Designing an antibody Fv against an ArsR/SmtB family regulator

This site mixes greasy and polar groups across helices and loops, so a binder must cover nonpolar surface while replacing the hydrogen bonds of the water it displaces. The target is a gammaproteobacterial metalloregulator of the ArsR/SmtB transcription factor family. All structures and outcomes here are computed, with no measurements behind them.

Target: MASHAVELLKAMANEWRLMILCQLADGEKTVSELQSILGLSQSALSQHLAVLRRERVVSARKHAQSVSYSLAGEAAPKVMHTLHEVFCEAQGGE

Starting Fv: VH: DVQLVESGGGLVQPGGSRKLSCAASGFTFSDYHMHWVRQAPEMGLEWVAYINDDGNTTYYGDTVKGRFTISRDNPKNTLFLQMTSLRSEDTAMYYCARQKVYDGPKPQWFDYWGQGTSVTVSS VL: NIMLTQSPSSLAVSAGERVTMSCKSTQSHLYGSIFPNLLAWYQQKPGQSPKLLIYWTSNRASGVPDRFTGSGSGTDFTLTINSVQPEDLAVYYCHQNDVPPTFGGGTKLEIK

The two are predicted to dock like this:
Amino acid sequence: MASHAVELLKAMANEWRLMILCQLADGEKTVSELQSILGLSQSALSQHLAVLRRERVVSARKHAQSVSYSLAGEAAPKVMHTLHEVFCEAQGGE
Amino acid sequence: DVQLVESGGGLVQPGGSRKLSCAASGFTFSDYHMHWVRQAPEMGLEWVAYINDDGNTTYYGDTVKGRFTISRDNPKNTLFLQMTSLRSEDTAMYYCARQKVYDGPKPQWFDYWGQGTSVTVSS
Amino acid sequence: NIMLTQSPSSLAVSAGERVTMSCKSTQSHLYGSIFPNLLAWYQQKPGQSPKLLIYWTSNRASGVPDRFTGSGSGTDFTLTINSVQPEDLAVYYCHQNDVPPTFGGGTKLEIK
């Protein structure tokens, strides 16, 4: 239990991976869309997605010539929601 | 000195085809994702197409999808836009723009643009 | 698609005045307080191609004078020029980098 939670948090604790998760919270995106948005190298994006996929934070869907990613499971969305409320309160509540 | 030089524009009839080129120099071309952005006369900017640094990932704007093809030749430092089935609304100045491949905390966008090449679609 | 609406469409000011222009998007990202929109501002002087001014809402690009500042969050963003100079005569475009990337319609700045 505790080691699984730590691995989830480690997967999310990176500026690029958190940005990927924020983008996917708005809906499924192809790899080419994510790369266009983020401006990462293909190898760097693939490595970040692999980390997220290994921890089951995202899932991949293949369709013909493209691969799309979406958020997976309930844990990462709940963590992101908590982070959003914390930073929204810090900015708005003062 | 960084340069991006577009060429291949000109007058073309509706339904015609045209291939634009963008020659890059003064930087490592393969370190950059590349874009085409267009601007109709007296109008704003419209993003057209994207190709990644390796040339194997592309994405197109809805108004050009299926008609335009972006490509690049990294050994020759050249970006291309193959346009087909041209329409009057494709009349514009076409810019190529670079985007640094960047693994840092804050990506930058189109930090350098070419001077543009004009395409006029008219009978 | 995310649309960007810029206002005003044009304005004229005297050199030395402070100028603020607005860019509003049709959508906020669900978790925008964590990572806000990748919003950029470009300057296009007459007869020239666009030049990057601001990226990621508030960061000045290399070589951009301190008088240019960007700010905003959620759906509302602004570009401010603290003391307008004659060379700032241009059209200013905001740009968001979601899919597809889109530009605002521009704000034309003229110097009286």

Numbering is sequential along each chain. Binder residues are marked VH or VL; unmarked ones belong to the target. The parent is the best design so far.

Is there any binding penalty from VH Tyr50→Phe + VH Asp103→Leu + VL Val99→Tyr? VH Tyr50 rests on Ser36, the VH Asp103 backbone hydrogen-bonds to Trp16, and VL Val99 touches Glu33 and Ile37.

Prediction: Yes, a penalty. No reliable pose emerges, leaving the cause open.

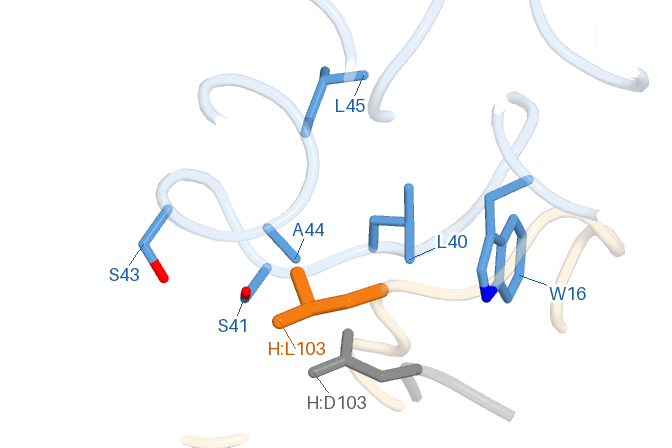
VH Asp103→Leu, overlaid on the parent's pose near Trp16, Leu40 and Ser41, with the old side chain gray, the new orange and target residues blue. In every panel, a dashed line is a polar contact in that particular model; the discussion ignores those that don't recur across predictions.

Does VH Asn52→Gln + VH Asp103→Met tend to improve or spoil binding? VH Asn52 hydrogen-bonds to Gln35, and VH Asp103 to Trp16.

Prediction: It tends to spoil it, again without a trustworthy pose. Both variants so far make VH 103 nonpolar, a possible shared cause.

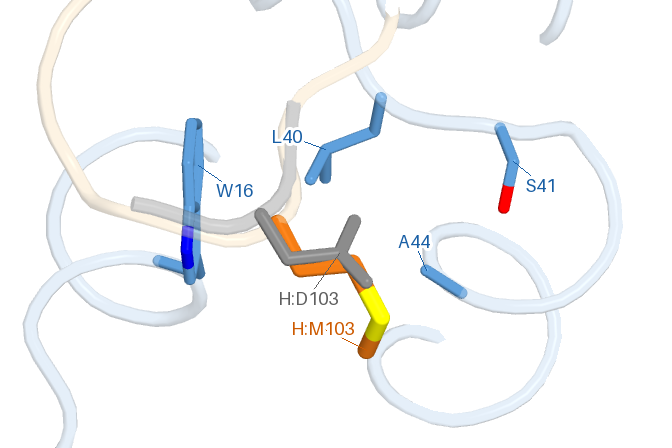
VH Asp103→Met near Trp16, Leu40, Ser41 and Ala44.

Tighter or looser binding after VL Gly32→Ala + VL Pro101→Arg? The glycine grazes His84; the proline has no steady contact.

Prediction: Much tighter, and this becomes the parent. The alanine makes no lasting contact and the arginine only brushes Ser36 and Ile37, which explains little. The gain may be indirect: VH Thr57 and VH Tyr59 acquire hydrogen bonds to Gln35 and Glu33, though other bonds lapse.

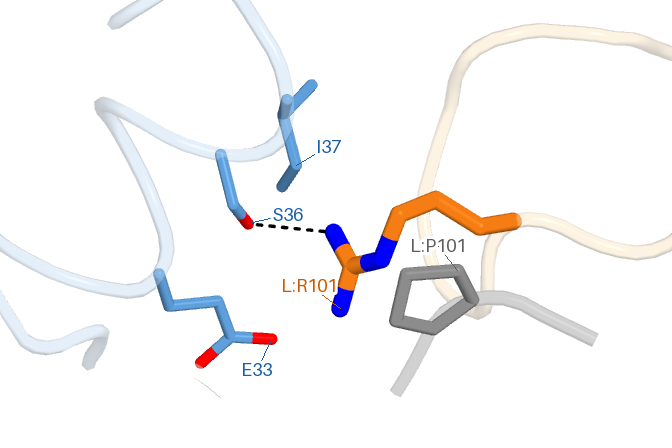
VL Pro101→Arg beside Glu33, Ser36 and Ile37.

What does VH Gln99→Thr + VH Asp103→Glu do to affinity? The glutamine skims Ser36 and Gly39. The aspartate now lies against Leu40 and Ala44, bonding to Ser41's side chain and backbone.

Prediction: Affinity falls sharply. The pose shifts and neither new residue holds contact. Glutamate keeps the charge, so aspartate's shorter reach may matter.

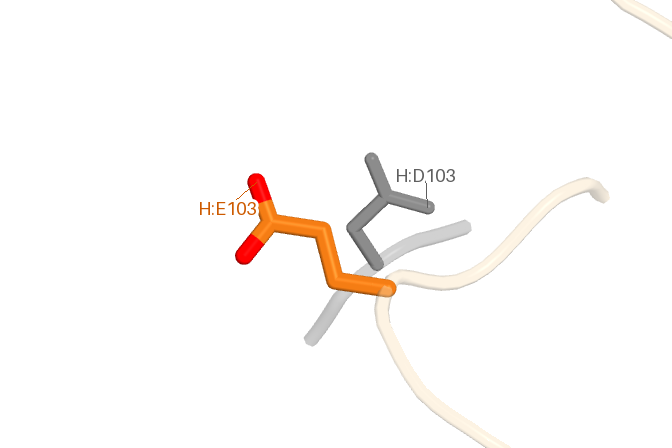
VH Asp103→Glu, with the parent overlaid on the new pose and no target residue close enough to draw.

Does VH Gly104→Met + VL Val99→His carry a penalty? The glycine's backbone bonds to Trp16; the valine packs against Lys29, Glu33 and Ile37.

Prediction: Yes, a large one. Histidine bonds to Glu33 but leaves Ile37. Methionine loses the Trp16 bond, and neighboring VH Asp103 releases Ser41's backbone, suggesting that bulk distorts this CDR-H3 loop.

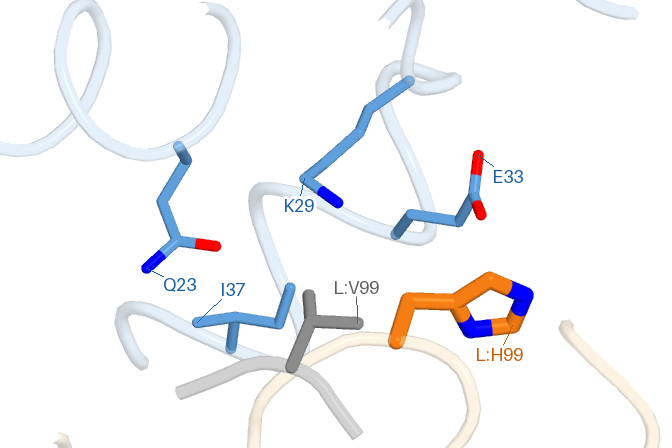
VL Val99→His among Gln23, Lys29, Glu33 and Ile37.

Is binding improved or spoiled by VH Pro105→Asn + VL Asn97→His? The proline grazes Glu15 and Trp16; VL Asn97 bonds to Ile37's backbone.

Prediction: Spoiled. Histidine bonds to Ser36's backbone instead, and the new asparagine finds no partner. Bonds to Leu40 and Gln42 vanish elsewhere, perhaps because CDR-H3 loses proline's stiffness.

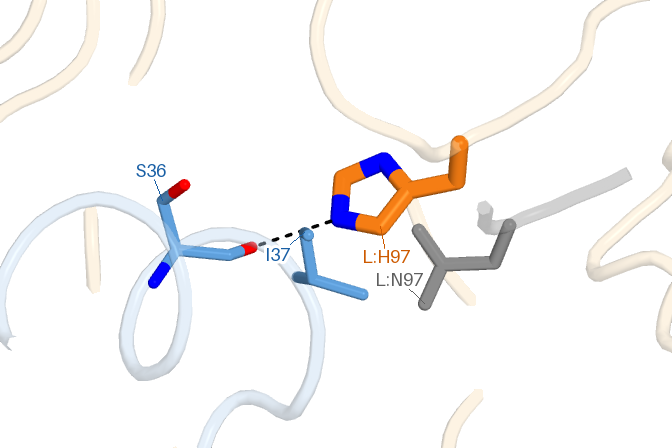
VL Asn97→His beside Ser36 and Ile37.

Is binding tighter or looser with VH His33→Leu + VH Gln99→Arg? The histidine bonds to the backbone of Gly39 and Leu40; the glutamine hardly reaches Ser36 and Gly39.

Prediction: Tighter, giving a new parent. Leucine packs against Gln35, while arginine bonds to the backbone of Ser36, Ile37 and Leu38. These residues end a helix, where free carbonyl oxygens plausibly welcome a long, positive donor, though neither change is tested alone.

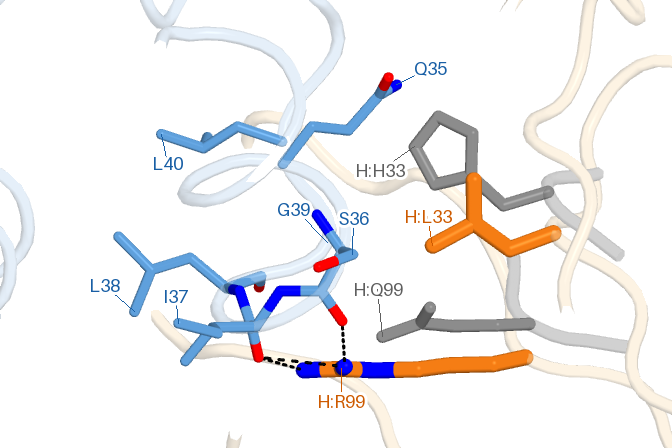
VH Gln99→Arg and VH His33→Leu along the stretch from Gln35 to Leu40.

How does affinity respond to VH Gly104→Asn + VL Ser33→Thr? The glycine bonds to Trp16. The serine bonds to His84's side chain and backbone and touches Phe87 and Cys88.

Prediction: It drops steeply. Threonine loses Phe87 and the backbone bond. Asparagine preserves the Trp16 bond, yet VH Asp103 slips from Leu40 and Ser41's backbone, so glycine may matter chiefly for loop shape.

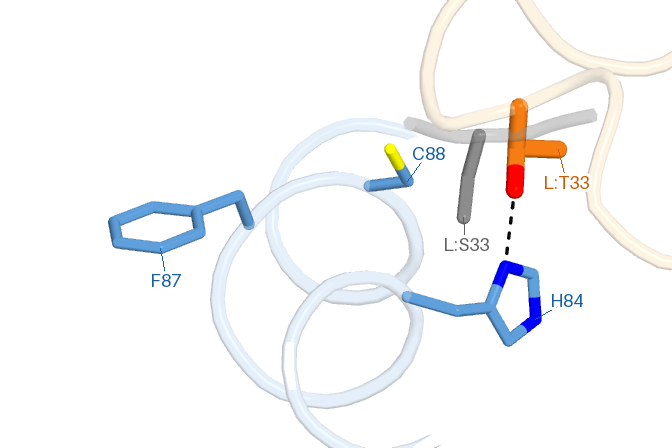
VL Ser33→Thr near His84, Phe87 and Cys88.

Any penalty from VH Tyr59→Trp + VH Gly104→Tyr? VH Tyr59 covers Ser32, Glu33 and Ser36 and bonds to Glu33's backbone; the glycine bonds to Trp16.

Prediction: A heavy one, with no dependable pose. Either enlarged side chain might crowd the interface.

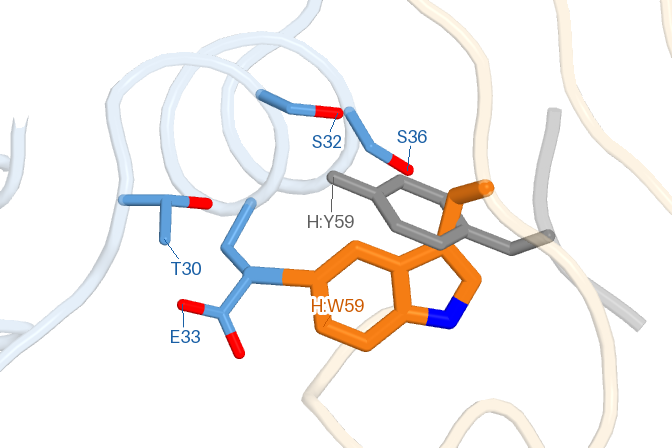
VH Tyr59→Trp near Thr30, Ser32, Glu33 and Ser36.

Would VH Pro105→Asp + VL Ser58→Lys help or harm binding? The proline brushes Glu15 and Trp16; the serine has no regular partner.

Prediction: It tends to harm it. Aspartate only grazes Trp16 and lysine engages nothing. VH Asp103 leaves Leu40, consistent with a rearranged loop.

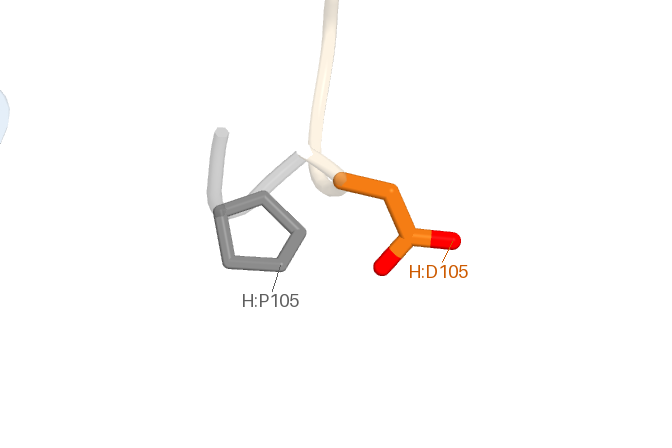
VH Pro105→Asp, with the parent superimposed on the new pose and no target residue within drawing range.

Tighter or looser after VH Arg99→Val + VL Tyr31→Phe + VL Arg101→Ser? VH Arg99 bonds to the helix end and VL Arg101 to Ser36's backbone. The tyrosine contacts Ala25, Met80, His81 and His84 and bonds to Pro77's backbone.

Prediction: Far looser. Phenylalanine keeps that packing without the bond. Valine and serine make no steady contact, so losing the arginines' reach is the likelier cause.

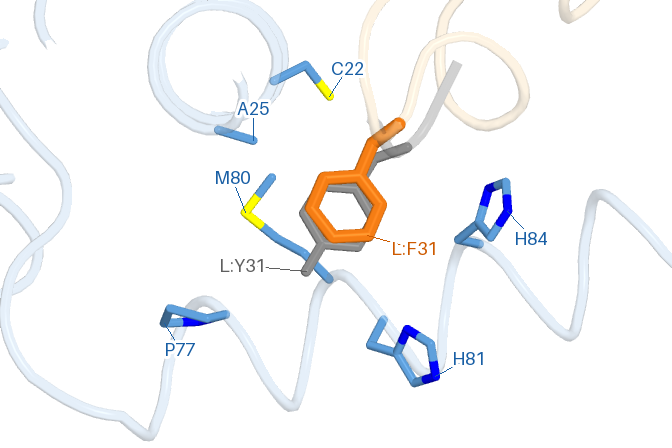
VL Tyr31→Phe among Ala25, Pro77, Met80, His81 and His84.

What is the effect on affinity of VH Gly104→Val + VH Lys106→Trp? The glycine bonds to Trp16, which the lysine just reaches.

Prediction: A large decrease. Valine loses the bond and tryptophan finds no steady contact. A branched residue probably cannot adopt glycine's backbone angles.

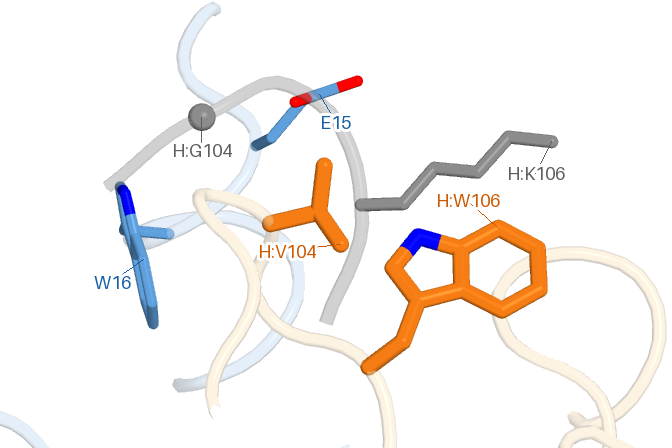
VH Gly104→Val and VH Lys106→Trp near Glu15 and Trp16, with the parent overlaid on the new pose.

Is a penalty attached to VH Pro105→Ser + VL Leu38→Pro? The proline lightly touches Glu15 and Trp16; the leucine packs against Ile37.

Prediction: Yes, a severe one. Neither replacement keeps contact. Lost nonpolar cover on Ile37 and altered backbone preferences in both loops could contribute.

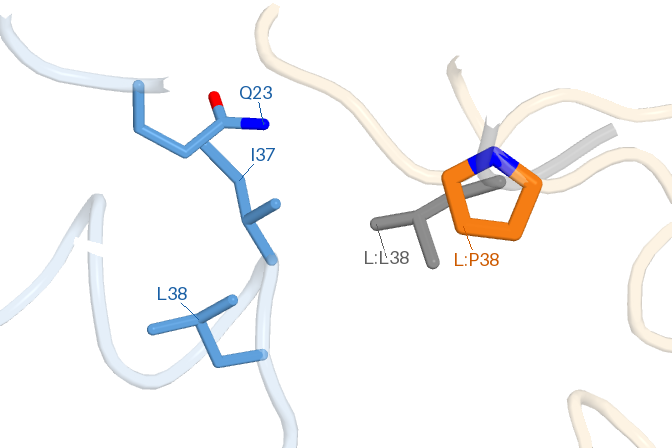
VL Leu38→Pro near the target's Gln23, Ile37 and Leu38.

Does VH Trp109→Ala + VL Tyr31→Glu + VL Ala32→Ser improve or spoil binding? The tryptophan has no steady contact, the tyrosine lies on the patch around Met80 and bonds to Pro77, and the alanine grazes His84.

Prediction: It tends to improve it, and becomes the parent. Serine's hydroxyl bonds to Asp26, while the new alanine and glutamate hold no contact. That bond may help, but with the tyrosine's packing and several other bonds gone, contacts do not fully explain the gain.

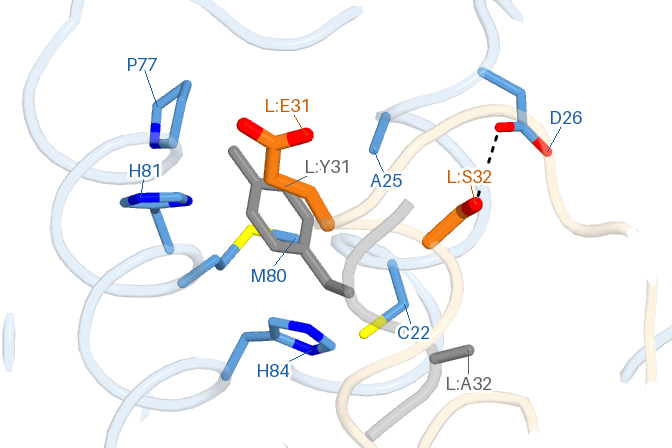
VL Tyr31→Glu and VL Ala32→Ser near Asp26, Met80 and His84.

Does the grip tighten or loosen with VH Tyr102→Phe + VH Gly104→Glu + VL Phe35→Trp? The tyrosine and glycine bond through their backbones to Gly39 and Trp16, respectively; VL Phe35 rests on Leu18.

Prediction: It loosens greatly. The new phenylalanine adds a backbone bond to Ser41, and tryptophan adds Cys22. However, glutamate loses the Trp16 bond and VH Asp103 slips again, pointing to loop distortion.

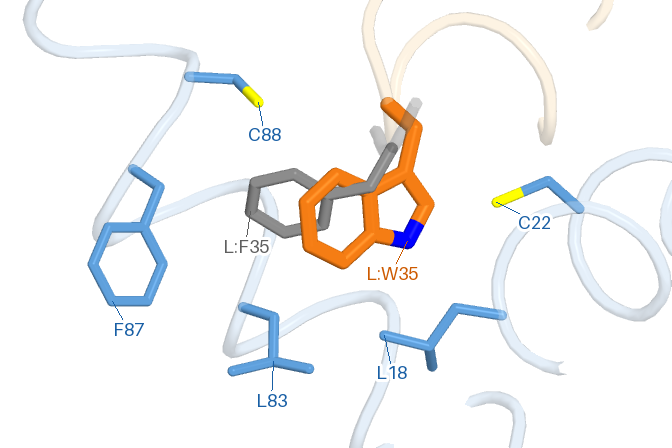
VL Phe35→Trp among Leu18, Cys22, Leu83, Phe87 and Cys88.

The best design carries VH His33→Leu + VH Gln99→Arg + VH Trp109→Ala + VL Tyr31→Glu + VL Gly32→Ser + VL Pro101→Arg. It is predicted to bind far better than the start, with a confidently modelled interface.

Final Fv: VH: DVQLVESGGGLVQPGGSRKLSCAASGFTFSDYLMHWVRQAPEMGLEWVAYINDDGNTTYYGDTVKGRFTISRDNPKNTLFLQMTSLRSEDTAMYYCARRKVYDGPKPQAFDYWGQGTSVTVSS VL: NIMLTQSPSSLAVSAGERVTMSCKSTQSHLESSIFPNLLAWYQQKPGQSPKLLIYWTSNRASGVPDRFTGSGSGTDFTLTINSVQPEDLAVYYCHQNDVPRTFGGGTKLEIK

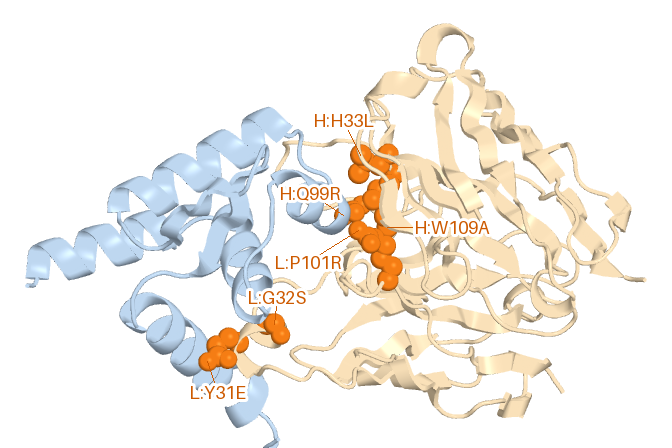
The final complex, with the target pale blue, the binder pale orange and side chains differing from the start as orange spheres.

The predictions favor hydrogen-bond donors around the helix end at Ser36 to Leu38: VH Arg99, VL Arg101 and VL Asn97. They favor nonpolar cover on Ile37 from VL Leu38 and VL Val99, and on the Leu18 and Met80 patches from VL Phe35 and VL Ile34. Tyrosine at VH 59 suits Glu33, and a small hydroxyl at VL 32 suits Asp26. In CDR-H3, they favor short, acidic VH Asp103 against Ser41, followed by VH Gly104 beside Trp16 and VH Pro105. Avoid replacing those three: every variant that does is predicted to bind worse, although each also carries other changes.